Scientist: The surface this binder covers, on a bacterial EVE domain-containing protein, is a short helix flanked by loops rich in arginine. The binder is an 83-residue minibinder with an acidic leading tail and two helices.

The target sequence is MAHWLLKTEPEAFSLDDLKARGQEPWDGIRNYQARNFLRQMRVGDEVFIYHSRVPVPGIVGIARIVTEAHPDPTQFDPQSPYYDAGSSPADPRWDLVDIAYLAHCVPAVSLESLREMPEFADNPLVRKGNRLSIVPISESQWQAVLARVTLV

The starting binder is QEEEEDDDLFEEDEEEEEIFEEFEKLYQKMVDYLKKKYPEKYKKNKDKIDDLFNELMLEKGYGFETTKEDWKDFFKEVLKLFQ

What are we going by?

Colleague: Every structure and change in binding here is a computer prediction, not a measurement. Substitutions are always in the binder, and the residues they touch are the target's.

Scientist: The first trial is Tyr62Met/Phe64Leu, in the loop after helix 2. Tyr62 lies against Phe37, Pro124, Leu132 and Pro136, and Phe64 against Arg127, Gly129 and Asn130. What happens?

Colleague: It ranks about level, so the starting design remains the baseline. Met62 keeps Pro124 and Leu132, and Leu64 only Gly129. New contacts from the binder's helices may compensate.

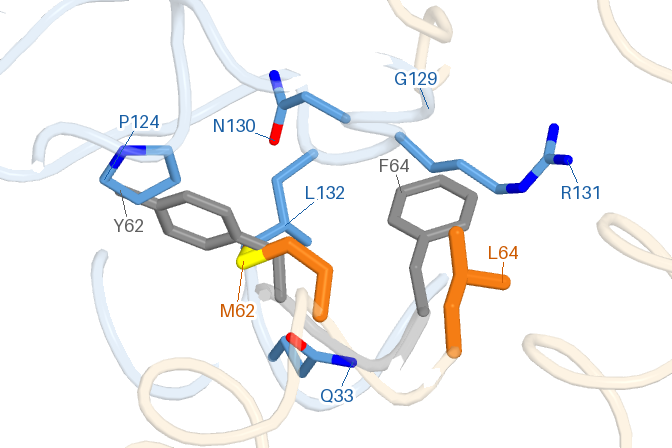
Tyr62Met/Phe64Leu near target Pro124, Gly129 and Leu132, with old side chains gray, new ones orange and target residues blue. Each close-up shows one of several predicted models, with close polar atoms joined by dashes; the text counts only contacts that most of the models share.

Scientist: And Glu24Arg? In helix 1, Glu24 touches Asn31 and Tyr32 and hydrogen-bonds to the backbone of Tyr32 and Gln33.

Colleague: That ranks far lower and is dropped. No reliable binding arrangement emerges. A carboxylate can accept hydrogen bonds from backbone NH groups at the start of the target's helix, and arginine cannot, which may explain it.

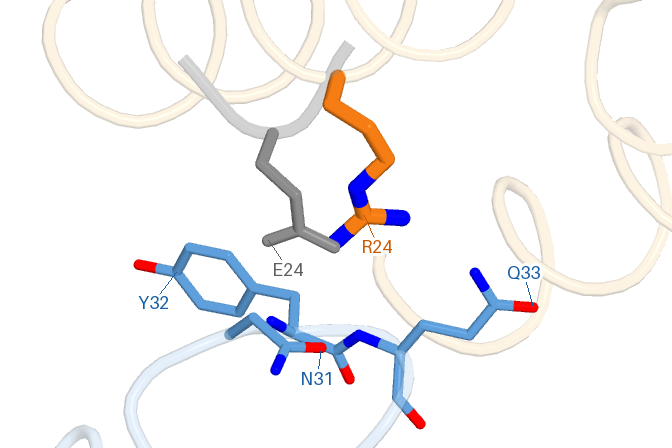
Glu24Arg beside target Asn31, Tyr32 and Gln33.

Scientist: What about Asp7Leu/Tyr62Trp? Asp7, in the tail, grazes Arg53, while Tyr62 covers that hydrophobic patch.

Colleague: A weaker binder is expected, so neither stays. Leu7 finds no lasting partner, Trp62 trades Pro136 for Gln33, and the binder shifts. Either the bulkier ring or the lost charge could be responsible.

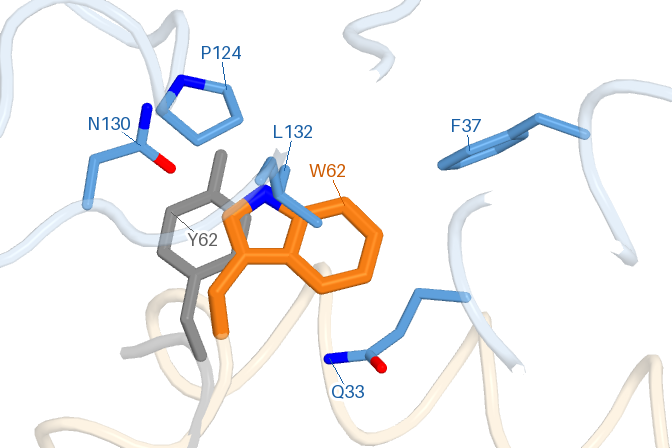
Tyr62Trp among target Gln33, Phe37, Pro124 and Leu132.

Scientist: Gln1 rests on Phe13 and hydrogen-bonds to the backbone of Pro25. How does Gln1Lys do?

Colleague: It ranks higher and becomes the baseline. Lys1 has no consistent partner in this prediction, so the contacts don't explain the gain.

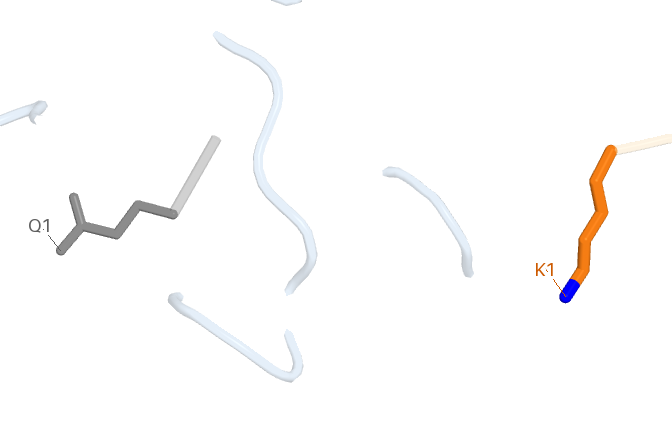
Gln1Lys, with no target residue close enough to draw.

Scientist: Take Phe64Trp, where the phenyl ring meets Arg127, Gly129 and Asn130.

Colleague: We expect a weaker binder and keep Phe64. Tryptophan touches Gly129 and Arg131 instead, and binder Lys46 loses its salt bridge to Asp91. The larger ring may fit this loop poorly.

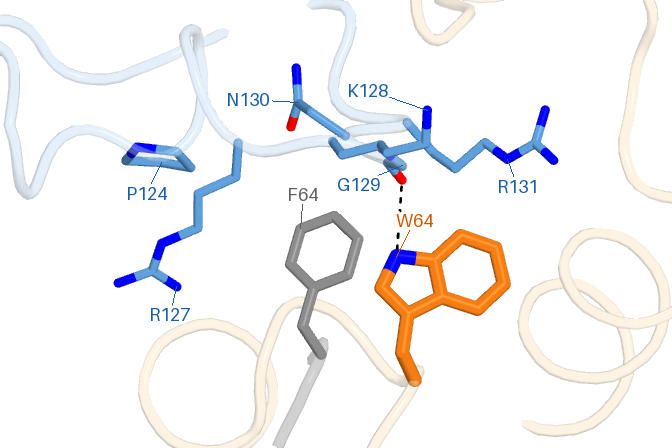
Phe64Trp along the target loop from Arg127 to Arg131.

Scientist: Next is Glu3Pro/Glu24Asp. Glu3 has no stable contact in the baseline, and Glu24 bonds to Asn31 and the backbone of Tyr32 and Gln33.

Colleague: The pair ranks higher, and both are carried forward. Pro3 settles against Lys7, Glu9 and Ser133, while Asp24 keeps the bonds to Asn31 and Tyr32. Proline may stiffen the tail and the shorter acid may hold more rigidly, but their shares can't be separated.

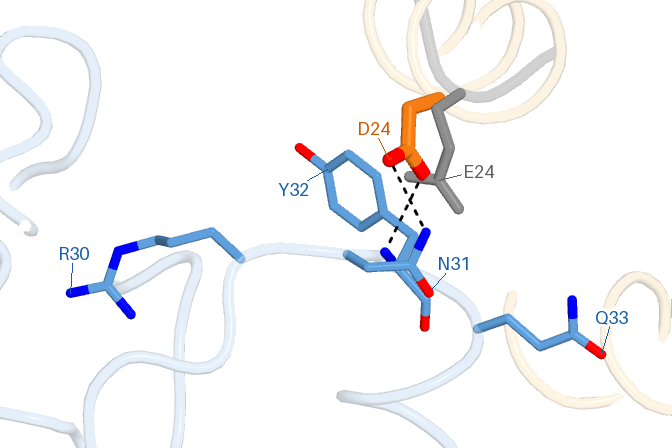
Glu24Asp beside target Arg30, Asn31, Tyr32 and Gln33.

Scientist: Leu9Asp/Val31Leu changes a tail residue and a helix 1 residue, neither regularly touching the target. What then?

Colleague: This is expected to be a stronger binder, and it is the new baseline. Asp9 forms a salt bridge with Arg115, Leu31 reaches Tyr32, and binder Asp7 gains backbone bonds to Gly129 and Asn130. Charge pairing, added packing or both could account for it.

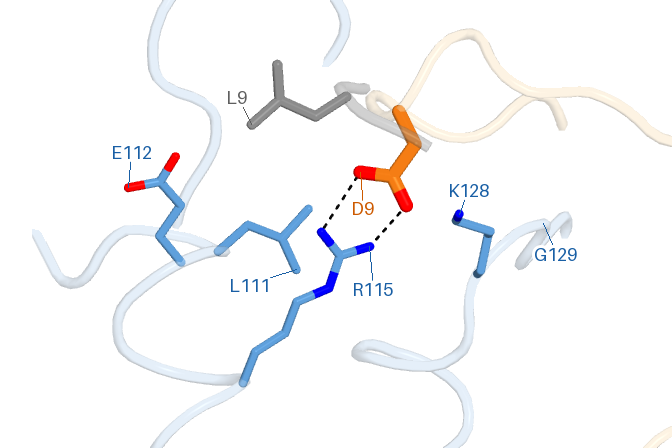
Leu9Asp near target Leu111, Arg115 and Lys128.

Scientist: Glu17, in helix 1, forms a salt bridge with Arg131. What does Glu17Arg do?

Colleague: The ranking hardly moves, and Glu17 stays. Arg17 still lies against Arg131 without the bridge, suggesting that this ion pair contributes little.

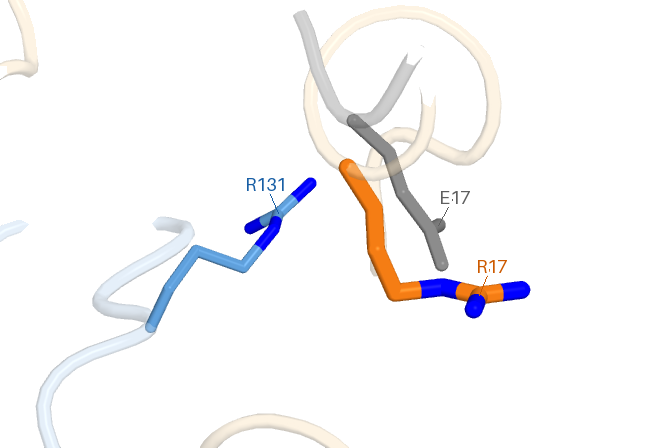
Glu17Arg next to target Arg131.

Scientist: How about Glu2Pro/Asp6Glu? Glu2 touches Tyr82 and bonds to it through its own backbone, and Asp6 just brushes Arg53 and Asn130.

Colleague: It ranks much the same and isn't adopted. Pro2 meets Trp26, Asp27 and Ile29, and Glu6 pairs with Arg131, but binder Asp9 loses its bridge to Arg115. The tail seems to swap comparable contacts.

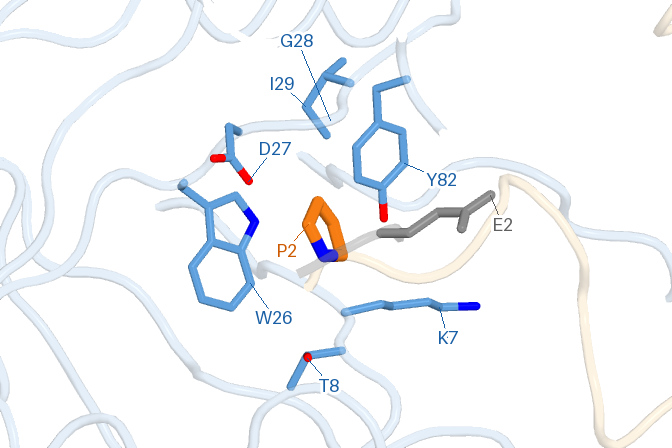
Glu2Pro near target Trp26, Asp27, Ile29 and Tyr82.

Scientist: And Glu11Gly, at a tail residue paired with Lys128?

Colleague: Predicted binding is essentially unchanged, so the baseline holds. Glycine makes no lasting contact. A salt bridge from a flexible tail is probably worth little against competing water.

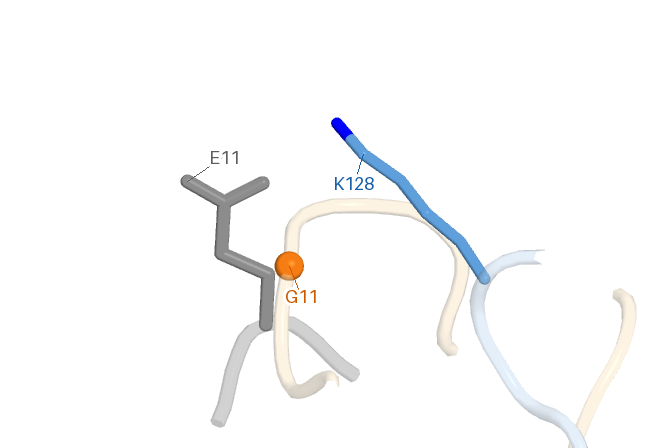
Glu11Gly beside target Lys128.

Scientist: Asp7 now lies on Gly129 and Asn130, bonding to their backbone. What of Asp7Glu?

Colleague: It ranks alongside the baseline, which stays. The longer side chain gives up those bonds and rests on Arg131, so they appear replaceable.

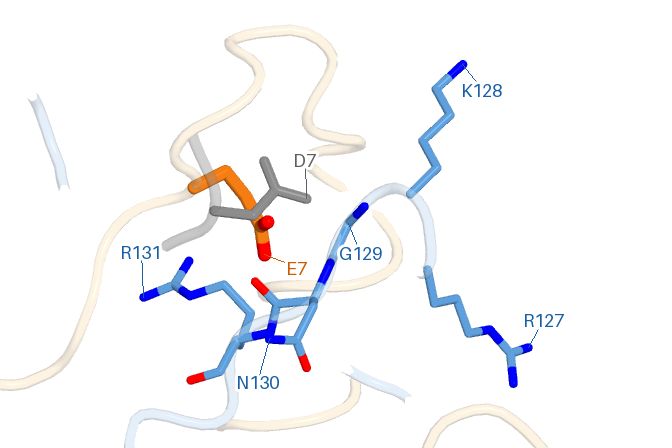
Asp7Glu near target Gly129, Asn130 and Arg131.

Scientist: Consider Glu12Gln/Asp24Phe. Glu12, in the tail, skims Arg131, and Asp24 touches Asn31 and bonds to the backbone of Tyr32.

Colleague: A far weaker binder is expected, and both are discarded. The binder cannot be placed with confidence. Losing the acid at position 24 is the likelier cause, given Glu24Arg, though Gln12 isn't tested alone.

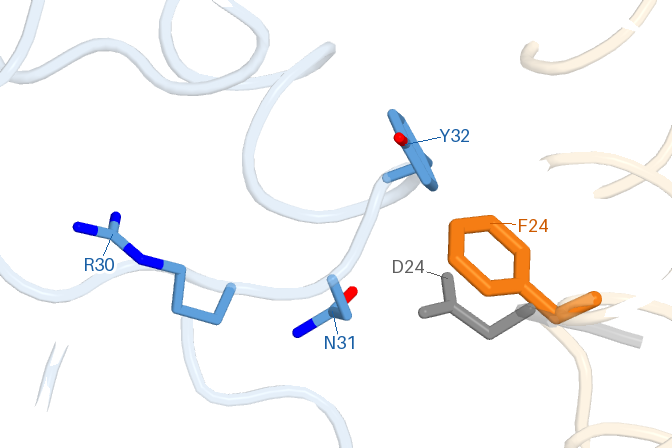
Asp24Phe beside target Arg30, Asn31 and Tyr32.

Scientist: Phe10, also in the tail, has no regular partner. How does Phe10Tyr fare?

Colleague: It ranks about even and isn't kept. Tyr10 hydrogen-bonds to Arg115 and the Val126 backbone and touches Arg127 and Lys128. Binder Asp9 loses its bridge to Arg115, however, so gains and losses may cancel.

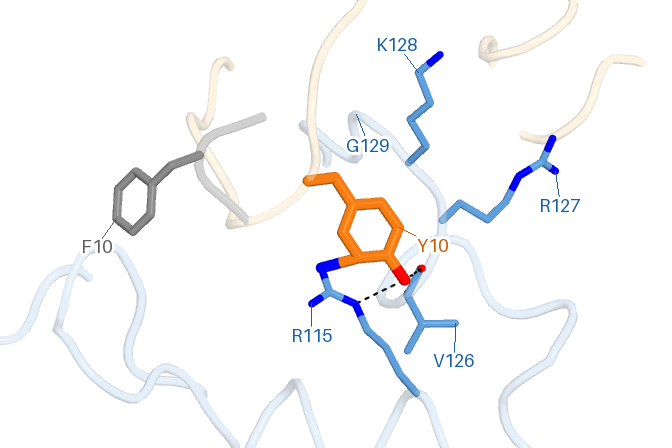
Phe10Tyr among target Arg115, Val126, Arg127 and Lys128.

Scientist: Then Lys1Asn/Lys46Arg. In the present baseline, Lys1 touches Phe13, bonds to the Pro25 backbone and pairs with target Glu24 and Asp27. Lys46, in helix 2, pairs with Asp91.

Colleague: This one ranks lower, so both lysines stay. Asn1 holds nothing steadily, and Arg46 sits near the like charge of Arg35 instead of pairing with Asp91. Either change could cost binding.

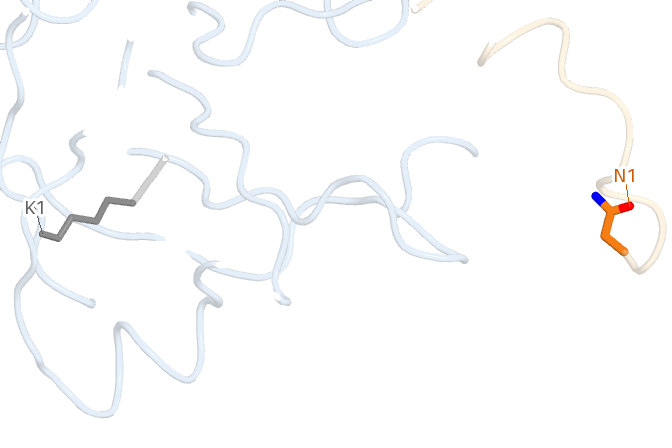
Lys1Asn, with no target residue close enough to draw.

Scientist: Gly61, in the loop after helix 2, only grazes Arg127. What follows from Gly61Met?

Colleague: The expectation is a weaker binder, and glycine remains. Met61 reaches Pro124 and Leu132, but the binder shifts. It may crowd the patch that binder Tyr62 uses, or the loop may need glycine's flexibility.

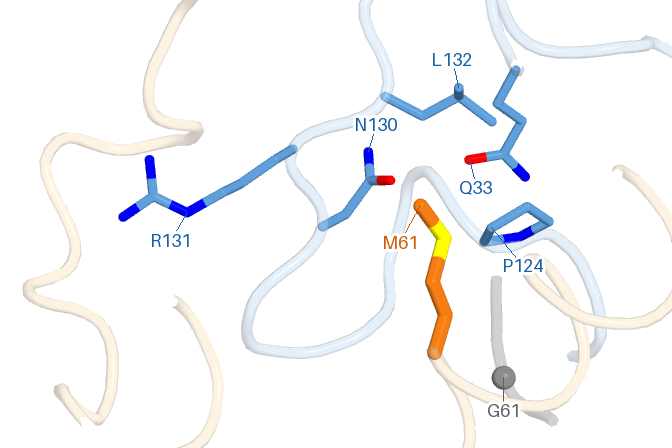
Gly61Met near target Pro124 and Leu132.

Scientist: What about Glu5Lys/Asp32Ala? Glu5, in the tail, lies on Arg131, and Asp32, in helix 1, pairs with Arg93.

Colleague: It ranks far lower and is set aside. Lys5 scarcely reaches Arg53, and Ala32 has no steady partner. Two acids facing arginines vanish and a positive charge arrives, which plausibly spoils the charge match.

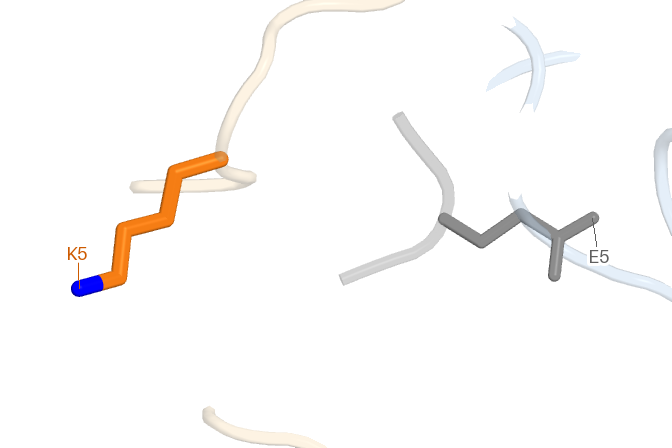
Glu5Lys, with no target residue close enough to draw.

Scientist: And Gln28Val/Phe64Tyr? Gln28, in helix 1, hydrogen-bonds to Tyr32 and Arg93, and Phe64 still meets Arg127, Gly129 and Asn130.

Colleague: Expect a weaker binder, leaving the baseline as it is. Val28 merely touches Tyr32, and binder Asp24 loses its backbone bond there. Tyr64 bonds to Asn130 and the Arg131 backbone, but binder Glu65 loses its bridge to Arg127. The lost bonds may outweigh the new ones.

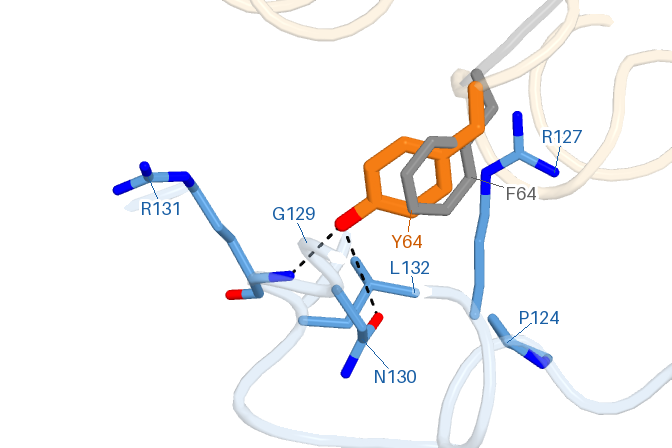
Phe64Tyr near target Arg127, Asn130, Arg131 and Leu132.

Scientist: Now Glu5Lys/Tyr62Pro. Glu5 rests on Arg131, while Tyr62 covers the hydrophobic patch and bonds to Gln33 through its backbone.

Colleague: It ranks far below the baseline and is dropped. Lys5 only brushes Glu9, Arg53 and Arg131, and Pro62 leaves the patch for Asn130. The lost packing probably matters, but Glu5Lys appears in two large drops and may share the blame.

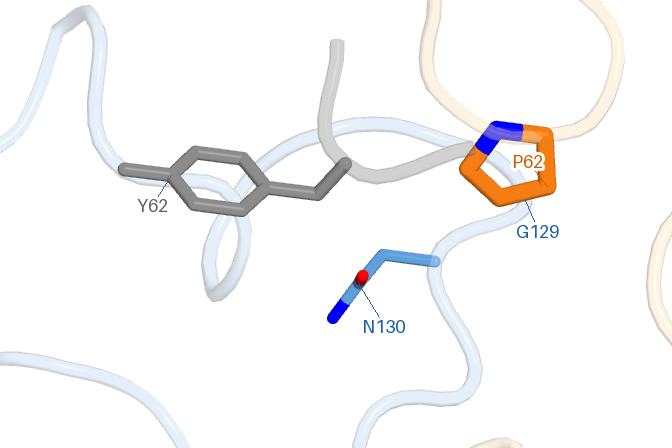
Tyr62Pro beside target Gly129 and Asn130.

Scientist: Which design is best overall?

Colleague: The one carrying Gln1Lys/Glu3Pro/Leu9Asp/Glu24Asp/Val31Leu. It ranks far higher than the start, and its interface is predicted with confidence.

Its sequence is KEPEEDDDDFEEDEEEEEIFEEFDKLYQKMLDYLKKKYPEKYKKNKDKIDDLFNELMLEKGYGFETTKEDWKDFFKEVLKLFQ

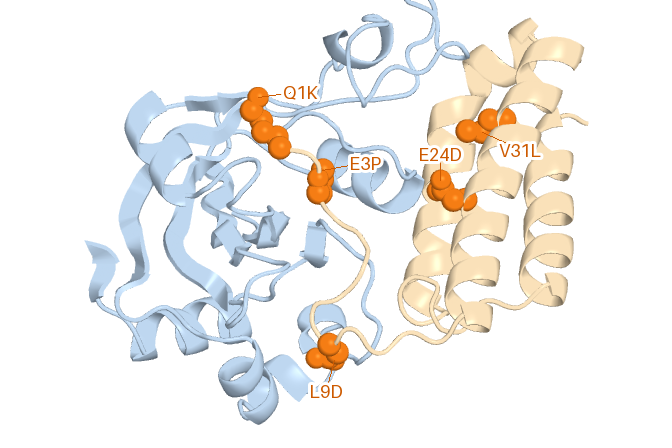
The final complex, with the target pale blue, the binder pale orange and side chains differing from the start as orange spheres.

Scientist: So what does this target want from a binder?

Colleague: The predictions most clearly favor an acid at binder position 24, facing Asn31 and the Tyr32 backbone. Around it, the best design sets Tyr27, Gln28 and Leu31 against target Tyr32, and pairs Asp32 with Arg93, Lys46 with Asp91, and Asp50 with Arg35 and Arg39, though none of these is tested alone.

They also favor hydrophobic side chains of moderate size at binder positions 62 and 64, with Tyr62 on the patch around Pro124 and Leu132, Phe64 on the loop at Gly129, and glycine at 61. The favored tail starts with lysine, has proline at 3 and is largely acidic, though single salt bridges such as Glu11's seem dispensable.

They disfavor arginine at 24, methionine at 61 and tryptophan at 64. On the evidence of paired substitutions only, they also argue against phenylalanine at 24, lysine at 5, and tryptophan or proline at 62.